Mutations in a minibinder against NusG

The target was the transcription termination/antitermination protein NusG from Alphaproteobacteria.

Target sequence: MMREGLVHELSEREERAWQKSRKVREMVCWLRDQAAAQDDEMFWYVVRTKKPNADSVADVVREQGITVYCPTEKVVKRLPRKRIKVAVESPLYSRYFFVRLVKFEAAWLGLMTFDGVDCLLGNGETPQPIPERFIAKIQSGCSGELVDKSKLFLAGDRAVVTLGPFASLEGIVSKDEGSGHEVDIEIDIFGRMTPCRIGIDHLTKLA

Starting binder sequence: NIFAELIKSGDPERAGKAIVKLMLDEGKDKEIFREFFRELRKSGLSSRTIRKYSRAFVDALKEELEQ

Folding the sequences together gives this model.
């Protein structure tokens, strides 16, 4: 078997390269374990991602056993080809999520070993912890209500009238927005759907 | 002291690669890591400069993983 002699020599060089690579992986794993470490005194930090994919990076970091908070909101998106509204979870901050770490350089470096992590935010050069109340404020501000961020009124959209004699009444947009200073809308007036035309400046979308 | 000499060179990328190489060659990787960062904290360098060394070290580790 002529391949065995060549394979044996390459196998020895490949073995040394594999052992070197294994040692590097062990060091990376050790650093990541330091980021997962638990202590009596732990702090929140902001992680910036290299791309606007904070939720994906946060999931990978969380799988390592690191305490992660990636705030999301429910967002209604329209699929342009189908004119269908779908509810999706979208990260509140496209490039940021939060981690709870011990205040230790190896833990900070452990975070930086993950693909997609750019840095931990800080006051200049050192990662800066953020107050617990900041996290709590974000959590309290994240309602379960769907938010429609499009500005275009389309048939089937829920809206509330903000000015005029119908202020506070809710309606359903009856036609897609055309050239667009007014919207055709059916408003619920004491249980009766009533067709109206209302200026777009006097309507606010509901999710 | 090799750690002090690497820091004196003023080249974070070179220092990071050298520390990773030393860790791979000697098999005392956690001890070498701790000693290098102890010297770095003692160095009198700014936090900004120390962070450049930290990033260079992580980049060198990740570069070795690609091999």
């Amino acid at each position: 078997m002529m391949r065995e002699g060549l394979v044996h020599e390459l196998s020895e060089r490949e073995e040394r390269a594999w052992q070197k690579s294994r040692k590097v992986r062990e060091m990376v794993c050790w650093l990541r374990d330091q980021a997962a470490a638990q202590d009596d005194e732990m702090f929140w930090y902001v992680v910036r991602t290299k791309k606007p994919n904070a939720d994906s990076v946060a999931d990978v970091v969380r799988e390592q056993g690191i305490t992660v908070y990636c705030p999301t909101e429910k967002v209604v998106k329209r699929l342009p080809r189908k004119r269908i509204k779908v509810a999706v979870e979208s990260p509140l901050y496209s490039r940021y999520f939060f981690v709870r770490l011990v205040k230790f350089e190896a833990a900070w470096l452990g975070l930086m070993t993950f693909d997609g992590v750019d840095c931990l935010l800080g006051n200049g050069e050192t990662p800066q912890p953020i107050p617990e109340r900041f996290i709590a404020k974000i959590q309290s501000g994240c309602s379960g209500e769907l938010v429609d961020k499009s500005k275009l009124f389309l048939a089937g959209d829920r809206a509330v009238v903000t000015l005029g004699p119908f202020a506070s009444l809710e309606g359903i947009v009856s036609k897609d927005e055309g050239s667009g200073h007014e919207v055709d809308i059916e408003i619920d007036i004491f249980g009766r759907m009533t067709p109206c035309r209302i200026g777009i400046d006097h309507l606010t979308k509901l999710a | 002291n090799i750690f002090a000499e690497l820091i004196k060179s003023g080249d974070p990328e070179r220092a990071g690669k050298a520390i990773v190489k030393l860790m791979l060659d000697e098999g005392k990787d956690k001890e070498i890591f701790r000693e290098f960062f102890r010297e770095l904290r003692k160095s009198g360098l700014s936090s900004r400069t120390i962070r450049k060394y930290s990033r260079a070290f992580v980049d060198a580790l990740k570069e070795e993983l690609e091999q």

Every structure and binding outcome here was predicted by modelling, not measured.

The first mutant, K30R, was predicted to perform on par with the starting design. The new Arg30, in binder helix 3, lay against target Trp30, whereas the start could not be placed reliably on the target. That contact brought no clear benefit, and the start remained the working design.

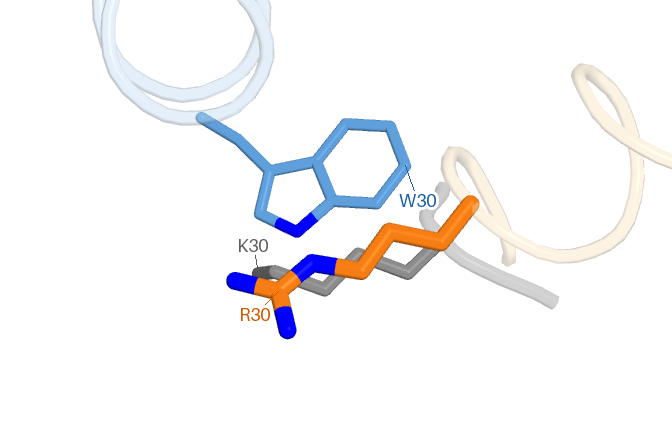
K30R beside target Trp30, with the old side chain in gray, the new one in orange and the target in blue. Only one of the repeated predictions is pictured each time, with dashes for its possible hydrogen bonds; the description keeps to bonds found in a majority of the models.

With R14K, the predicted strength of the complex stayed about the same. This helix 2 mutation preserved the positive charge and left the binder's placement unresolved. It was not kept.

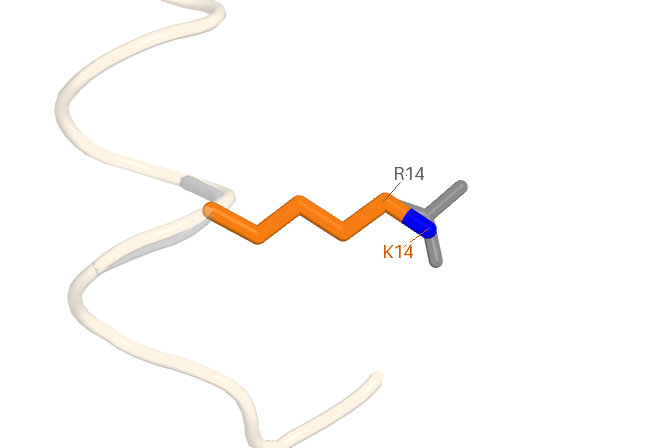
R14K, with the old binder overlaid on the new pose and no target residue near enough to draw.

Together, R51Q and L61D likely disfavored complex formation. Both lay in helix 4, but neither design had a dependable pose, so contacts could not explain the decline. The pair was dropped.

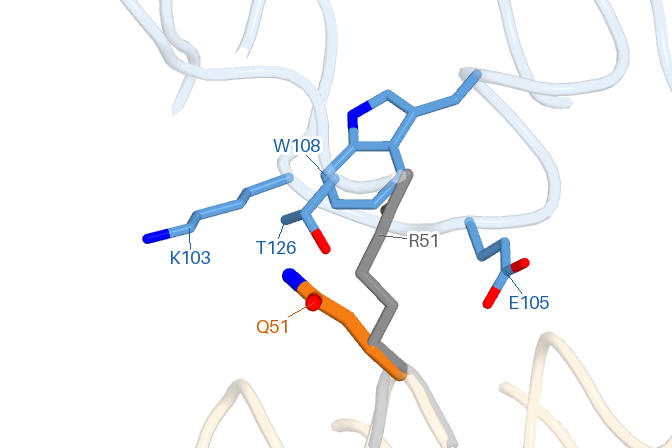
R51Q near target Lys103, Glu105, Trp108 and Thr126, with the old binder overlaid on the new pose.

Against the target, the S47A mutant was predicted to do about as well as the working design. Removing this hydroxyl from helix 4 left the binding mode uncertain, and the serine stayed.

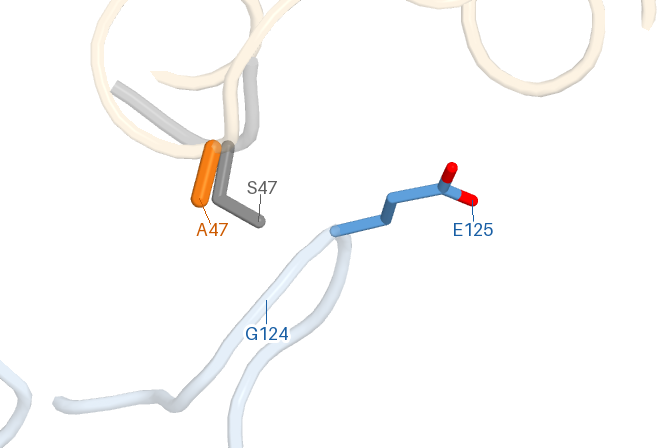
S47A near target Gly124 and Glu125, with the old binder overlaid on the new pose.

After R41K, the modelled complex was about as strong as before. Lys41, in binder helix 3, found no lasting partner on the target, and the mutation was set aside.

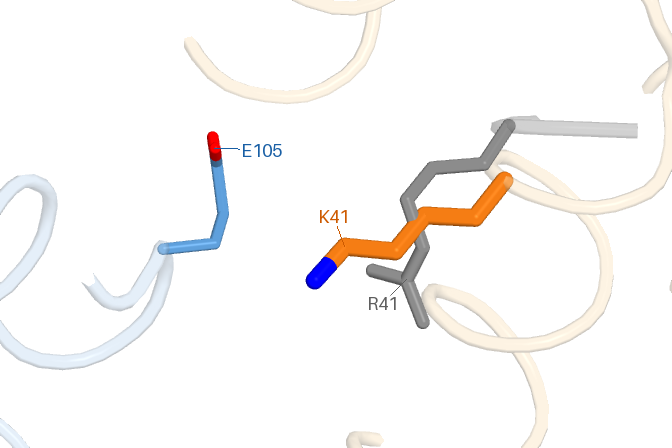
R41K with target Glu105.

D29S was predicted to favor complex formation by a large margin. The binder now took a defined position, although its Ser29, in helix 3, only grazed target Met27. So light a contact did not explain the gain. One possibility was that the aspartate had been costly to bury near that hydrophobic side chain, since a carboxylate gives up water reluctantly. This mutant became the working design.

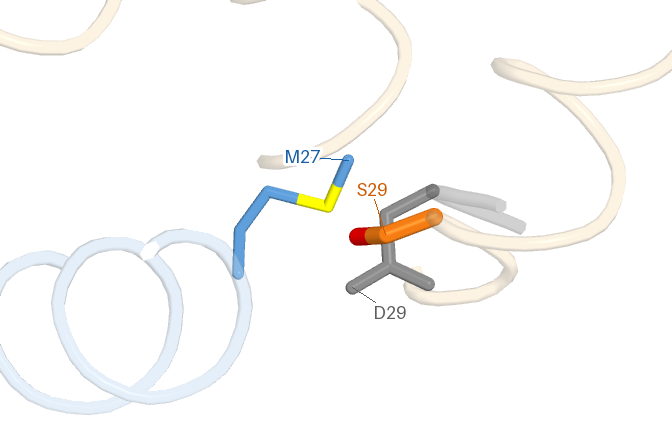
D29S with target Met27.

The L61F mutant was predicted to perform far worse than the working design. Leu61, in binder helix 4, had nestled against target Val24's neighbors Met27 and Val28, and with phenylalanine there the binder no longer had a reliable placement. The rigid ring was probably too bulky for this part of the target helix. Leucine was retained.

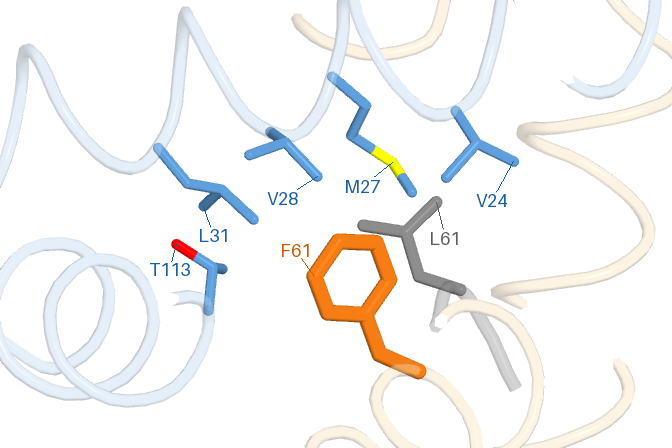
L61F among target Val24, Met27, Val28, Leu31 and Thr113.

Owing to L24I and F37Q, the predicted complex strengthened. In binder helix 2, Leu24 had rested on target Lys20, Lys23 and Val24. Isoleucine gave up the packing against Lys23 but kept the other two contacts and a backbone hydrogen bond to Lys23. In binder helix 3, Phe37 had lain against target Glu105 and Leu109, which glutamine only brushed. Binder Glu66 also came close to the like charge of target Asp115. These changes offered no obvious reason for the improvement, and neither mutation could be credited alone. Both were carried forward.

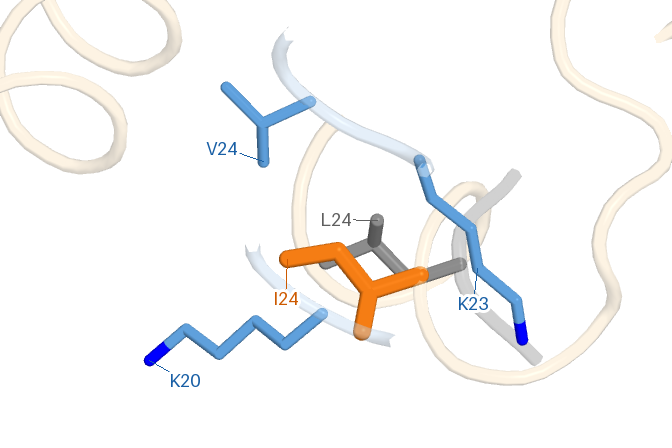
L24I with target Lys20, Lys23 and Val24.

R51Y with S54Y likely left complex formation about unchanged. Binder Arg51 had formed a salt bridge with target Glu105 and leaned on Glu125, while tyrosine reached target Met112 and Pro127 instead. A turn along helix 4, binder Tyr54 kept the serine's hydrogen bond to target Glu105 and its contact with Leu109, and added packing against Glu105. Binder Arg41 gained a salt bridge to that glutamate, but binder Phe33 lost contact with target Leu31 and Ala106. Gains and losses may have cancelled, and neither mutation was kept.

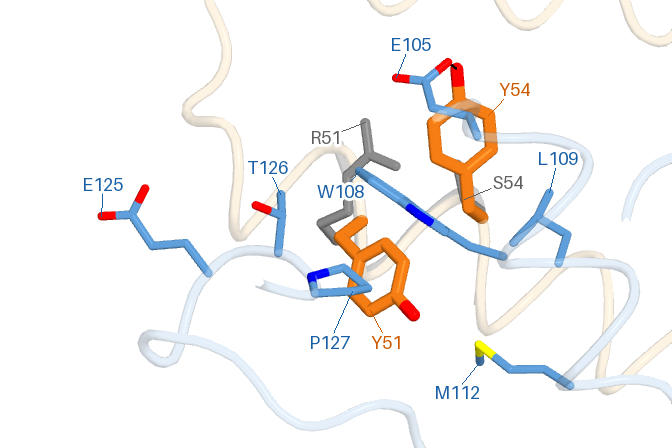
R51Y and S54Y with target Glu105, Trp108, Leu109, Met112, Glu125, Thr126 and Pro127.

Against the target, the R51W mutant was predicted to perform better than the working design. Tryptophan gave up the arginine's salt bridge and spread across target Glu105, Trp108, Leu109 and Met112 on a helix, and Thr126 and Pro127 on a loop. The broad indole probably covered enough of this partly hydrophobic surface to outweigh the lost charge pair. Elsewhere, the backbone hydrogen bond to target Lys23 passed from binder Ile24 to Gly27, and binder Glu64 settled against target Lys20. R51W joined the working design.

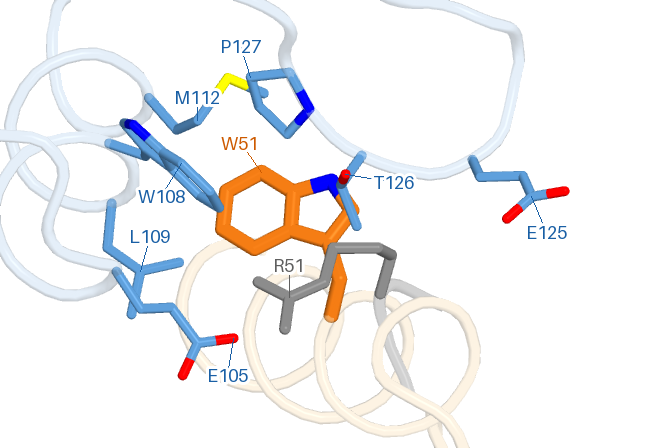
R51W with target Glu105, Trp108, Leu109, Met112, Glu125, Thr126 and Pro127.

With M23E and L65Q, the modelled complex weakened greatly. Met23, in binder helix 2, had packed against target Met27, whereas glutamate only skimmed target Lys23 and Met27. In binder helix 4, Gln65 still met target Val24, as leucine had. The hydrogen bond to target Lys23 returned to binder Ile24, and binder Trp51 and Glu64 lost their contacts with target Met112 and Val24, respectively. Polar groups probably suited this hydrophobic patch poorly, though the two effects could not be separated. Both mutations were discarded.

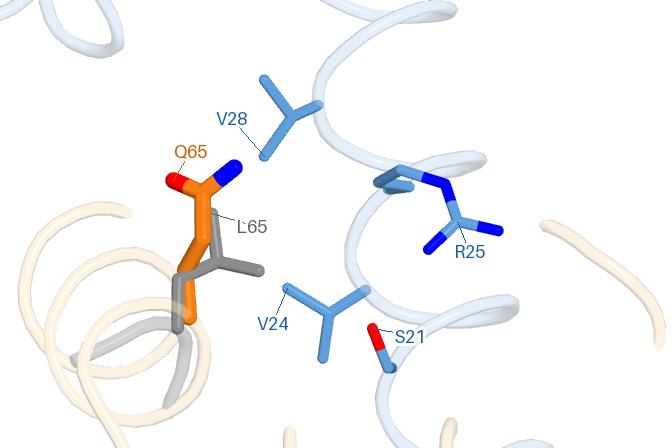
L65Q with target Ser21, Val24, Arg25 and Val28.

I24T and R48K together likely had little effect on complex formation. Binder Thr24 stayed on target Lys20, lost target Val24 and took over the hydrogen bond to Lys23 from binder Gly27. In helix 4, binder Lys48 lay against target Glu125 just as arginine had. Binder Ser29 and Glu64 no longer packed against target Met27 and Lys20, respectively, apparently at little net cost. The working design was unchanged.

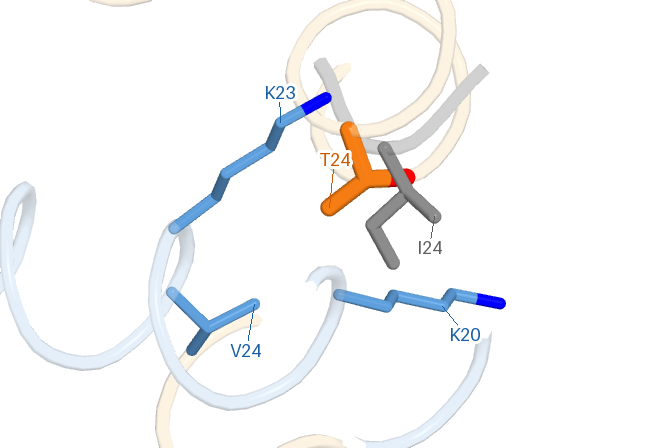
I24T with target Lys20, Lys23 and Val24.

The mutant carrying Q37S and L61I was predicted to perform on par with the working design. Binder Ser37 lost the glutamine's faint contact with target Glu105. Binder Ile61 kept target Val24 and Met27 but no longer reached Val28. The hydrogen bond from binder Gly27 disappeared, as did the packing and salt bridge between binder Glu64 and target Lys20. An aliphatic side chain of leucine's size thus seemed tolerable at position 61, but the pair was not adopted.

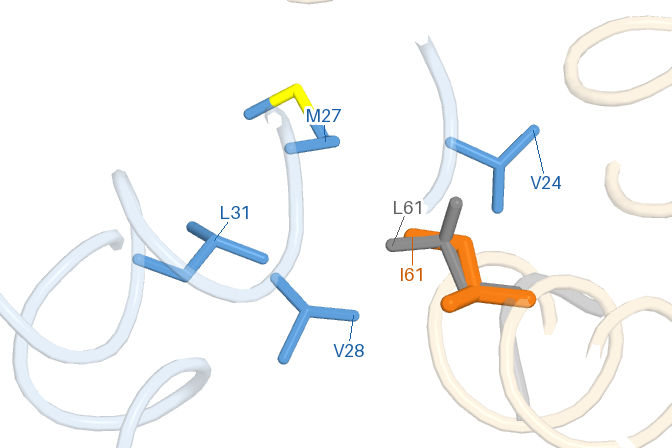
L61I with target Val24, Met27, Val28 and Leu31.

Owing to K30F and V58S, the predicted complex weakened. Binder Phe30 kept the lysine's contact with target Trp30 and added Met27. Val58, in binder helix 4, had sat among target Leu109, Met112 and Thr113, and serine replaced that packing with a hydrogen bond to the Leu109 backbone. Binder Ser29 gained contact with target Lys23, and binder Lys62 a hydrogen bond to the backbone of target Val117. Losing the valine's nonpolar packing was a plausible cause, although V58S was not tested alone. Neither mutation was kept.

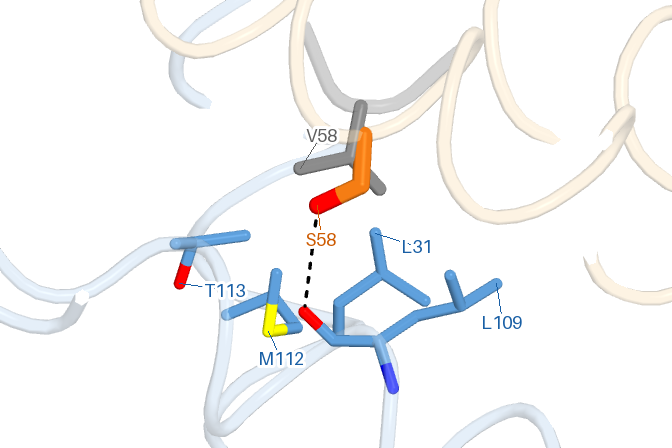
V58S with target Leu31, Leu109, Met112 and Thr113.

M23F with I24L likely disfavored complex formation. Binder Phe23 touched target Lys23 and Val24 as well as the methionine's partner, Met27. Binder Leu24 kept target Lys20, lost Val24 and took the hydrogen bond to Lys23 from binder Gly27. Binder Glu64 lost its packing and salt bridge with target Lys20, but that loss had been tolerated in the previous mutant. Crowding by the ring or the return to leucine may have been responsible, and the pair was dropped.

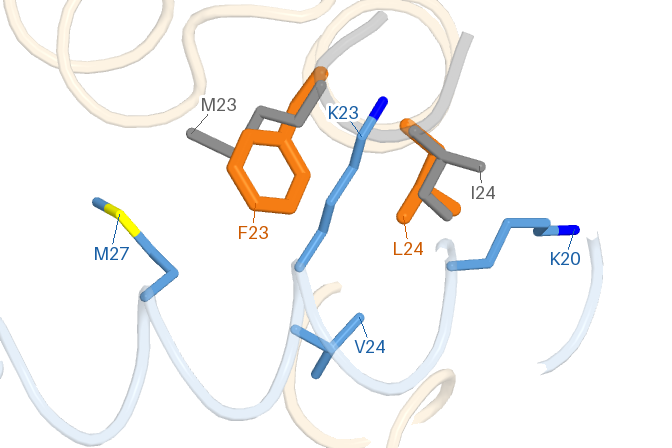
I24L and M23F with target Lys20, Lys23, Val24 and Met27.

The best design carried L24I, D29S, F37Q and R51W. It had a confidently modelled interface and was predicted to bind far better than the start.

Final sequence: NIFAELIKSGDPERAGKAIVKLMIDEGKSKEIFREFQRELRKSGLSSRTIWKYSRAFVDALKEELEQ

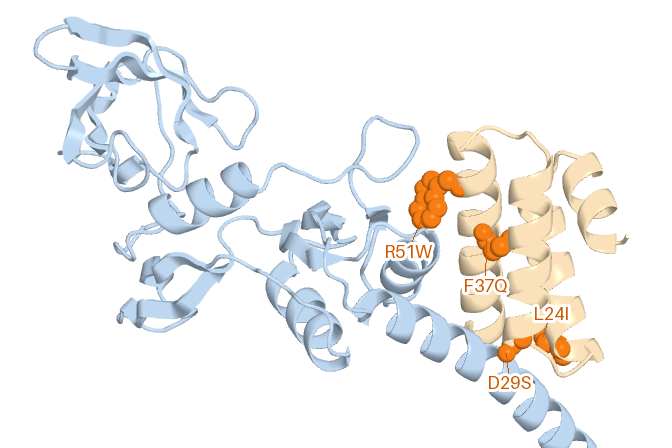
The final complex, with the target in pale blue, the binder in pale orange and the side chains that differ from the start as orange spheres.

Overall, the predictions favored a binder that covered two largely hydrophobic areas of NusG. On the target helix bearing Val24, Met27, Val28, Trp30 and Leu31, the nonpolar contacts came mainly from binder Met23, Ile24, Phe33, Phe57, Leu61 and Leu65. Around target Leu109 and Met112, the predictions favored tryptophan at binder position 51 and probably a small hydrophobic residue such as valine at 58. They strongly preferred neutral serine to aspartate at 29, while glutamine at 37 was favored only as part of a pair with isoleucine at 24. Polar contacts included a hydrogen bond from binder Ser54 to target Glu105 and an apparently dispensable salt bridge from binder Glu64 to target Lys20. The models argued against phenylalanine at 61 and, on the evidence of paired mutations only, against polar residues at 23, 58 and 65 and phenylalanine at 23 alongside leucine at 24.